A binder for this site must cover exposed, greasy valine and proline side chains while accommodating the arginines and polar amides beside them. The site belongs to an HxlR family DNA-binding transcriptional regulator from Alphaproteobacteria, and the binder is a helical miniprotein of 87 residues.

Target sequence: MRNEEWLTSPCPIRSVLTRFGDSWSFLLLMTLGQEERMRFNALRRAVPEISQKMLAQTLRILACDGYVERTVVPVIPPQVEYSLTPLGHSLLVPLTNLANWAEKHRQQIVTSRQEQNAA

Starting binder: SDEFFRFLRKNLSPETYSKVMAIFEDTVDDLDEYIAEQDDPLDDEEIEREIMRRFLRKLEDFFDENRDEFSDEFLRELREHIRELMQ

The predicted pose of the binder on its target:
């Protein structure tokens, strides 16, 4: 079957795959996979160079996608922590595989790029 | 402290307390958007204070909309607690 339908309408697979290529989403998901629960400013410190605005926007997107959840403790003053949902944890598997592939082939890719620029 | 939540638990039915806790959970749904709108960095205390302000405002609205279900004495005590927490 020709996949004309998913080429010409919103494609659920493409929207899901966007997280694989978004570097801030990737880093935050990997960070939360290593550190079970983190407050906003702990995340900001753990992901170098991310701005407060970008962190907040990325967390909102990841929460909207169902990969991240916010937990609030009913105390005064309230404390809010971010963590991965079960769906978010399952996403770490393909992300880690992609990261491992990239690391294994990084030097080959850099070398190829340098040879083409020299030509 | 949790004195405020103990006050609520003591004075509310389990069903009403659950509604209040749902309001509390709802206050964080748009927290990320609020943080993204701020030009200056927020520390943890500033984030906590904003969540508190949003919760207490929604709580006032909830009890005002349902005032007939509660005694005047409860509502008076509630407003005193809220006033103290807003400072």
């Amino acid at each position: 079957m020709r996949n004309e339908e998913w080429l010409t309408s919103p494609c659920p697979i493409r929207s899901v795959l966007t997280r694989f290529g978004d570097s801030w989403s990737f880093l935050l998901l990997m960070t939360l996979g290593q550190e079970e629960r983190m407050r906003f400013n702990a995340l900001r410190r753990a992901v170098p160079e991310i701005s407060q605005k970008m962190l907040a926007q990325t967390l909102r997107i990841l929460a909207c996608d169902g990969y991240v959840e916010r937990t609030v403790v009913p105390v005064i003053p309230p404390q809010v922590e971010y963590s991965l949902t079960p769906l978010g944890h399952s996403l770490l598997v393909p992300l880690t595989n992609l990261a491992n592939w990239a690391e294994k082939h990084r030097q080959q890719i850099v070398t190829s790029r340098q040879e083409q620029n020299a030509a | 402290s949790d004195e405020f939540f103990r006050f609520l638990r003591k004075n509310l039915s389990p069903e009403t307390y659950s509604k209040v806790m749902a309001i509390f959970e709802d206050t964080v749904d748009d927290l990320d958007e609020y943080i993204a709108e701020q030009d200056d960095p927020l520390d943890d205390e500033e984030i906590e204070r904003e969540i508190m302000r949003r919760f207490l405002r929604k709580l006032e609205d909830f009890f005002d909309e349902n005032r007939d279900e509660f005694s005047d004495e409860f509502l008076r005590e509630l407003r005193e607690h809220i006033r103290e927490l807003m400072q």

All structures and binding outcomes here come from computation, and none has been measured. Each mutant is made from the best binder so far, the incumbent, and compared with it.

## Mutant 1: E48V

What does E48V do in the binder's third helix? It gives a predicted loss. Valine keeps contact with target P77 and adds P78, but gives up the salt bridge to target R39. One swap cannot tell whether the missing charge or the branched shape is responsible.

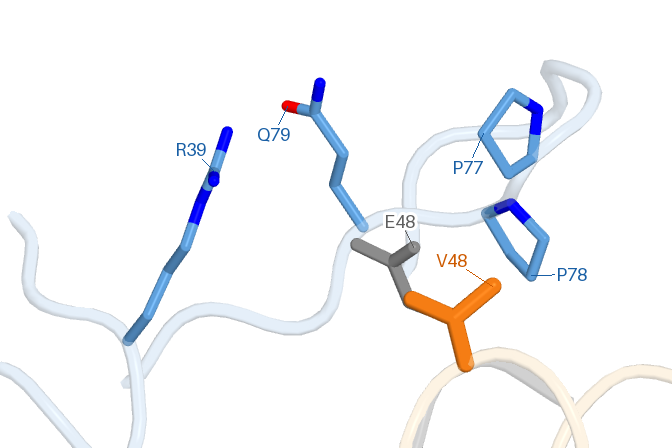
E48V beside target R39, P77, P78 and Q79, with the old side chain gray, the new one orange and target residues blue. Each close-up shows one of several predicted models, with close polar atoms joined by dashes; the description keeps to bonds found in a majority of the models.

## Mutant 2: F24V

Does F24V, in the second helix, alter binding? The prediction hardly moves. Phenylalanine spans target V72, V73, P74 and P78, whereas valine reaches only V72. Binder F55 now meets target P78, which may compensate.

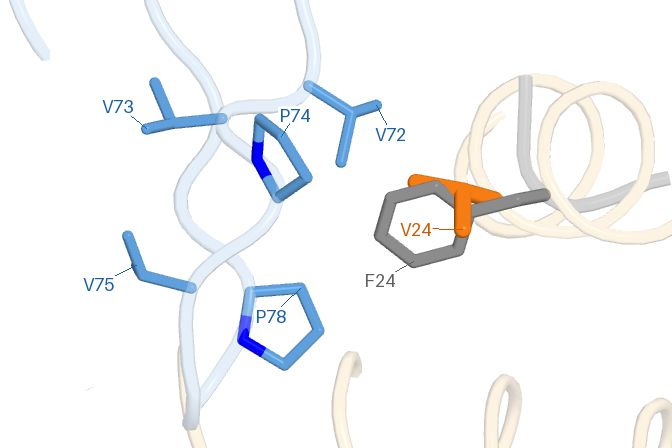
F24V with target V72, V73, P74, V75 and P78.

## Mutant 3: M52T

How does M52T fare in the third helix? Predicted binding holds about level. Methionine rests against target I76 and P78, which threonine only grazes, so that contact seems dispensable here.

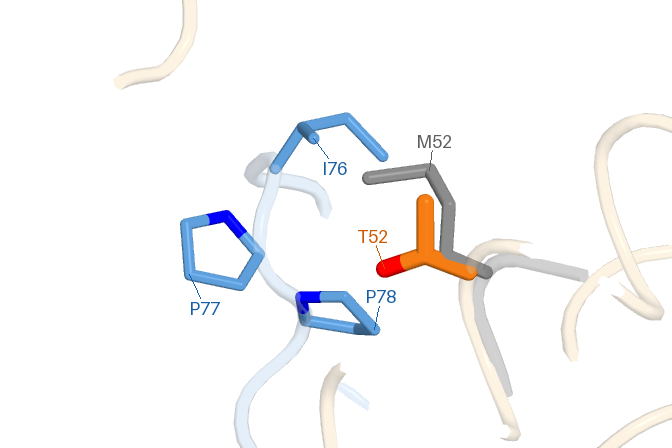
M52T near target I76, P77 and P78.

## Mutant 4: D32E and D44S

What happens when D32E accompanies D44S? A large predicted loss follows. In the incumbent, binder D32 pairs with target R70 and hydrogen-bonds to Y82, while binder D44 bonds to target N41. The mutant cannot be placed reliably on the target, leaving its contacts and each swap's share unknown.

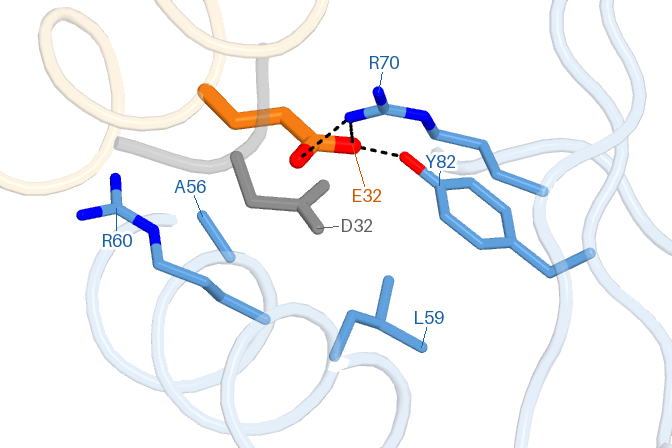
D32E among target A56, L59, R60, R70 and Y82.

## Mutant 5: D40E

Does lengthening a loop side chain with D40E matter? The predicted result is a near tie. Both residues bond to target Q52 through their backbone, which an extra side-chain carbon need not disturb.

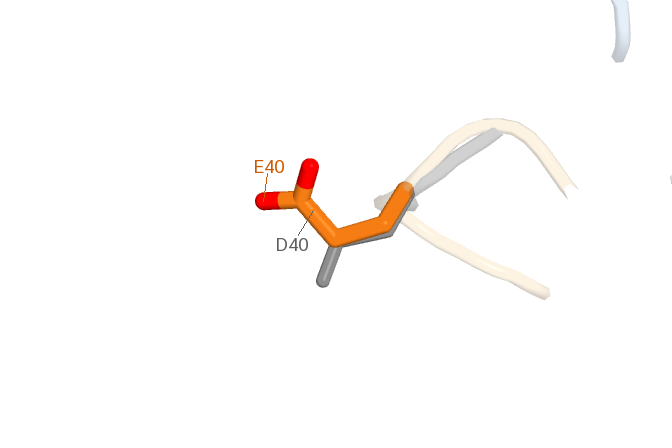
D40E, with no target residue near enough to draw.

## Mutant 6: F24L

What comes of F24L? It brings a predicted gain and becomes the incumbent. Leucine retains target V72, P74 and P78 while releasing V73. It may fit this nonpolar patch more comfortably than the ring, with reach that valine lacks.

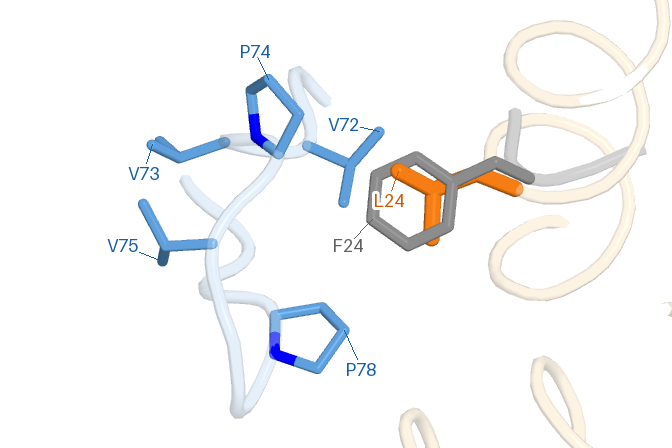
F24L against target V72, V73, P74, V75 and P78.

## Mutant 7: V28T

How does the second helix take V28T? There is no clear predicted gain or loss. Threonine, similar in shape but more polar, stays against target V72 and lets go of V80.

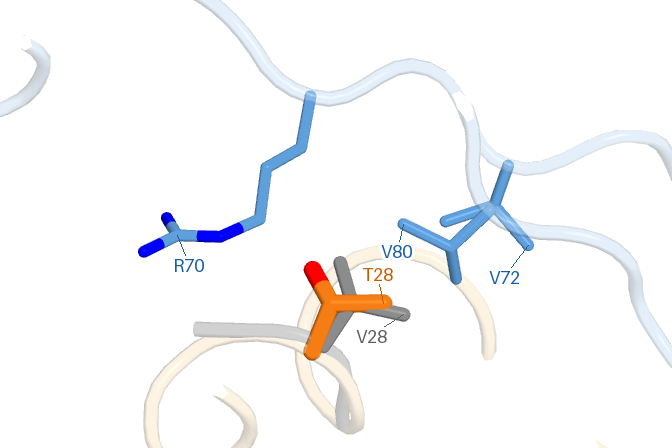
V28T beside target R70, V72 and V80.

## Mutant 8: P41T and E48Y

What do P41T and E48Y do together? They produce a predicted loss. Tyrosine lies along target R39 and P77 through V80 and bonds to the V80 backbone, but forms no salt bridge. Threonine loses proline's faint touch on target R44 and Q52, and binder D32 loses its bond to target Y82. Either swap could be responsible.

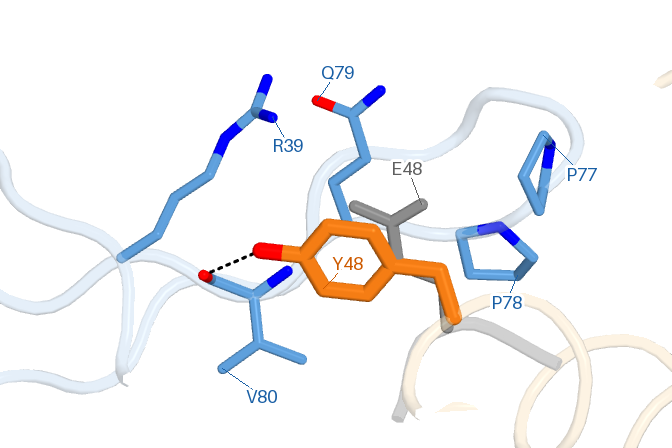
E48Y with target R39, P77, P78, Q79 and V80.

## Mutant 9: P41S

And P41S on its own? The outcome is a predicted loss. Serine, like proline, only brushes target R44 and Q52, but neighboring bonds to Q52 rearrange and binder D32 again loses its bond to target Y82. Proline's rigid ring may hold the binder loop in shape.

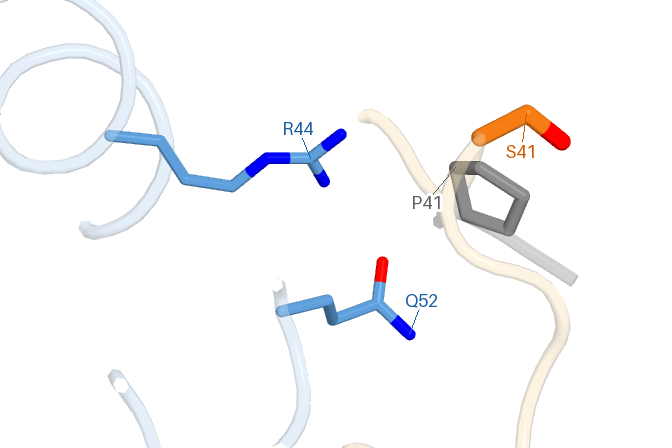
P41S near target R44 and Q52.

## Mutant 10: L85F

What does L85F do in the fourth helix? It leaves predicted binding essentially unchanged. The ring meets target I76 as leucine does, while binder M52 loses that contact, so the added bulk appears to buy nothing.

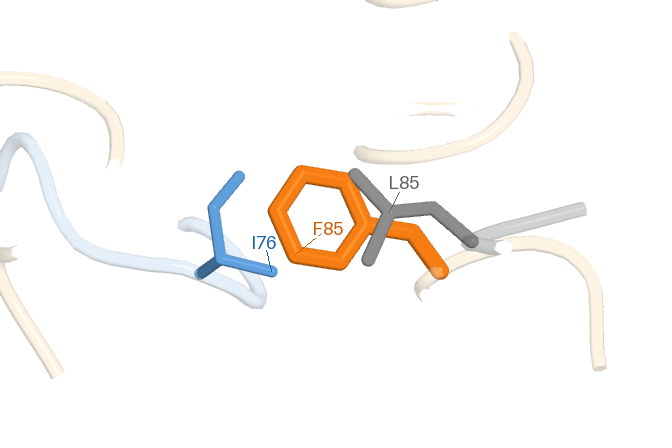
L85F beside target I76.

## Mutant 11: L42Y

How does the loop swap L42Y turn out? It registers a predicted loss. The backbone keeps its hydrogen bond to target N41 but loses the one to Q52, and binder D44 stops bonding to N41. The larger ring may push the loop out of position.

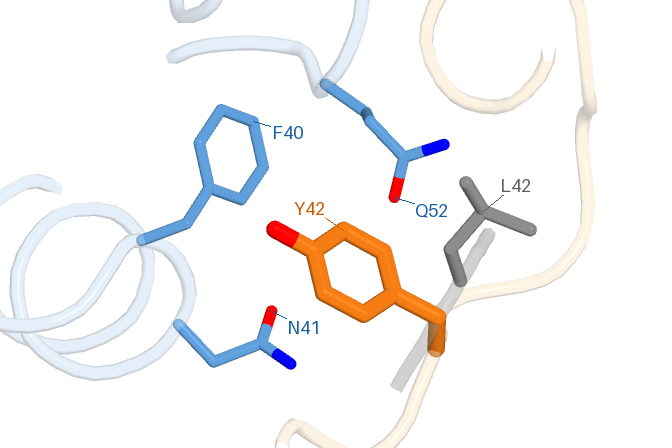
L42Y with target F40, N41 and Q52.

## Mutant 12: E48G

What if E48G removes a side chain altogether? The result is a predicted gain, and G48 joins L24 in the incumbent. Glycine gives up the salt bridge to target R39 and only skims P77 and P78; in the new incumbent, binder D44 pairs with R39. Considering valine and tyrosine too, leaving room beside the target's prolines may matter more than contact.

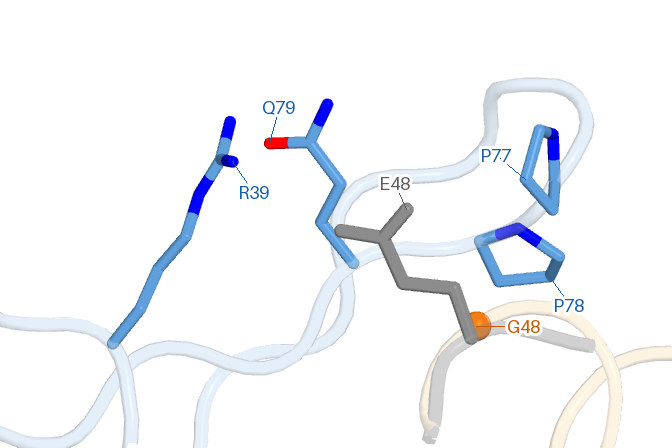
E48G near target R39, P77, P78 and Q79.

## Mutant 13: L31E

What follows when L31E adds a charge to the second helix? A loss is predicted. Glutamate still touches target V80 and adds a hydrogen bond to Y82, while binder I51 leaves V80. That bond may not repay the cost of stripping water from a carboxylate.

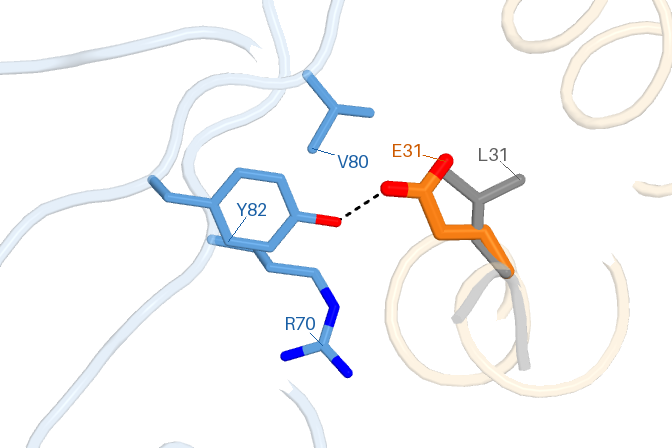
L31E among target R70, V80 and Y82.

## Mutant 14: D44V and M52A

How do D44V and M52A fare as a pair? The predicted loss is large. Valine touches target N41 but forfeits aspartate's hydrogen bond there and its salt bridge to R39. Alanine keeps target P77 without reaching I76 or P78. The tolerance of M52T casts suspicion on D44V, though neither swap is isolated.

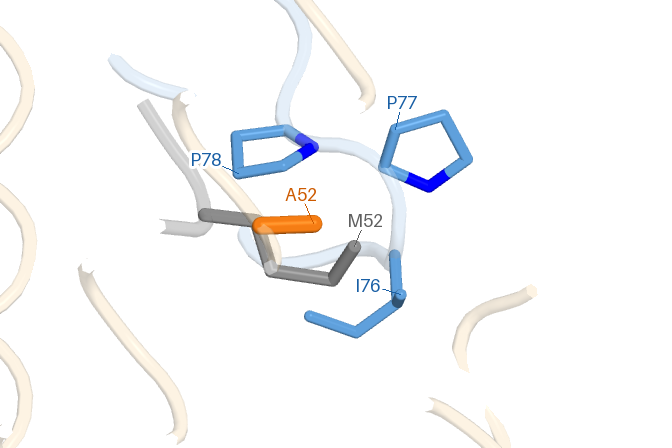
M52A beside target I76, P77 and P78.

## Mutant 15: L24V and L31Q

Where does L24V with L31Q lead? It leads to a large predicted loss. Valine keeps target V72 and P78 but misses P74, while glutamine leaves V80 and scarcely reaches F40. Thinner nonpolar cover is a plausible cause, with each swap's part uncertain.

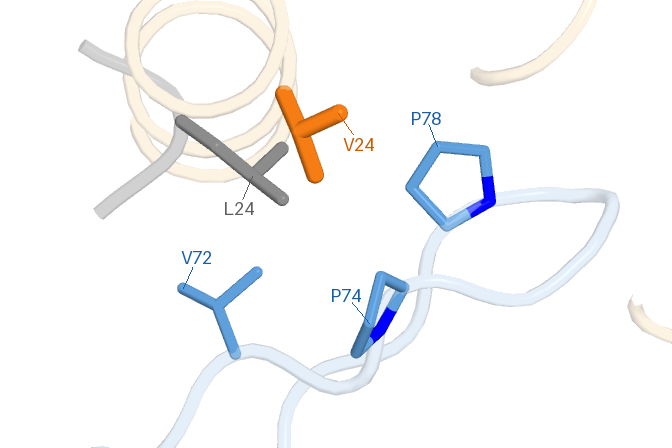
L24V against target V72, P74 and P78.

## Mutant 16: D32I and Q38R

What is the effect of D32I plus Q38R? The pair earns a predicted gain, and both enter the incumbent. Isoleucine keeps contact with target A56 but drops R60 and the polar links to R70 and Y82, while binder E25 now pairs with R70. Arginine bonds through its backbone to target Q52, which glutamine hardly touches. Credit cannot be divided between the swaps.

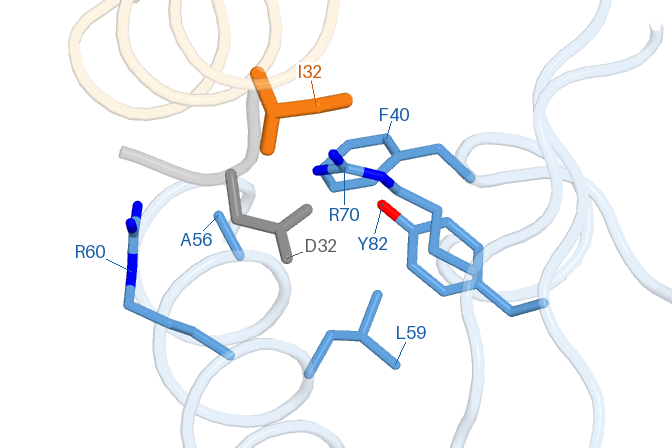
D32I among target F40, A56, L59, R60, R70 and Y82.

## Mutant 17: P41D

What does P41D do to the loop? It incurs a predicted loss. Aspartate turns proline's contact with target R44 into a salt bridge, but binder I35 and R38 lose their backbone bonds to target Q52, and binder D44 loses its bridge to target R39. Once more, proline's shape seems to matter.

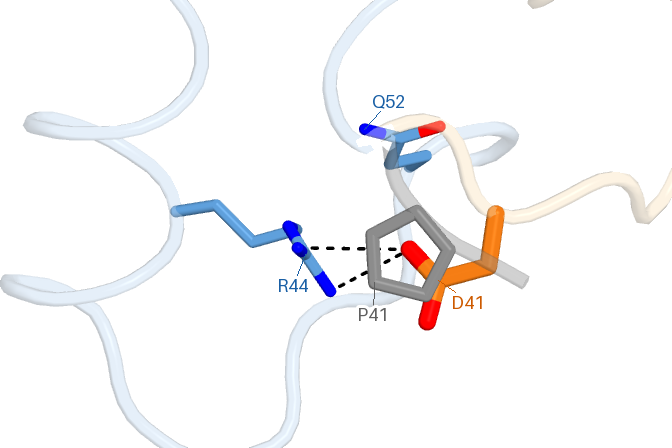
P41D with target R44 and Q52.

## Mutant 18: F5I and I51M

How do F5I and I51M, in the first and third helices, combine? Together they give a predicted loss. Isoleucine at position 5 keeps target P74 but not V75 or I76. Methionine adds target V80 to P78, while binder D44 loses its bridge to target R39. Reduced cover of the target loop may outweigh the new contact, but the swaps are not tested apart.

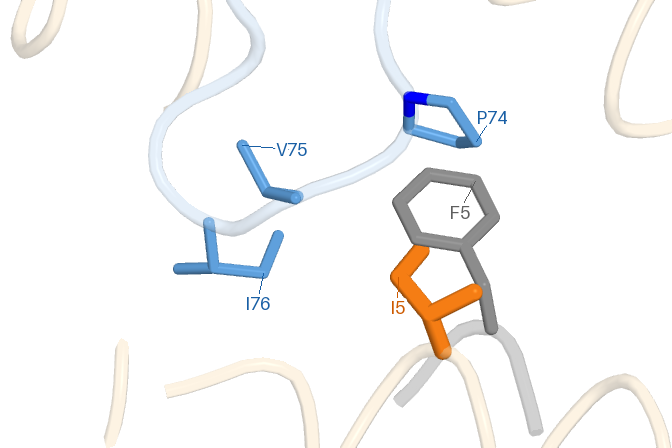
F5I beside target P74, V75 and I76.

## What the target wants

The best design is mutant 16, carrying F24L, D32I, Q38R and E48G. It shows a large predicted gain over the start, with a confidently modelled interface.

Final binder: SDEFFRFLRKNLSPETYSKVMAILEDTVDDLIEYIAERDDPLDDEEIGREIMRRFLRKLEDFFDENRDEFSDEFLRELREHIRELMQ

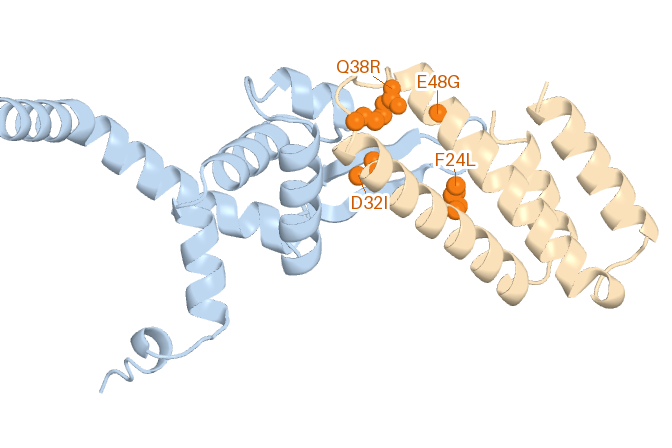
The final complex, with the target pale blue, the binder pale orange and side chains changed from the start as orange spheres.

The predictions favor nonpolar cover for the target stretch from V72 to V80, supplied by binder F4, F5, L24, V28, I51, M52 and L85. Leucine is the best residue tried at binder positions 24 and 31, while 28, 52 and 85 tolerate some change. Nearby, binder I32 and I35 rest against target A56 and F40.

On the polar side, the favored design offers acidic E25 and D29 to target R70, and D44 to target R39 and N41. The backbones of binder I35 and R38 bond to target Q52, and that of binder L42 to target N41. The predictions prefer proline at binder position 41, leucine at 42 and glycine at 48.

They disfavor a charge at binder position 31, tyrosine at 42, valine at 48 and every replacement tried for P41. Replacing D44 or shrinking F5 also looks risky, on the evidence of paired swaps alone. An added hydrogen bond or salt bridge can still come with a predicted loss when the contacts around it give way.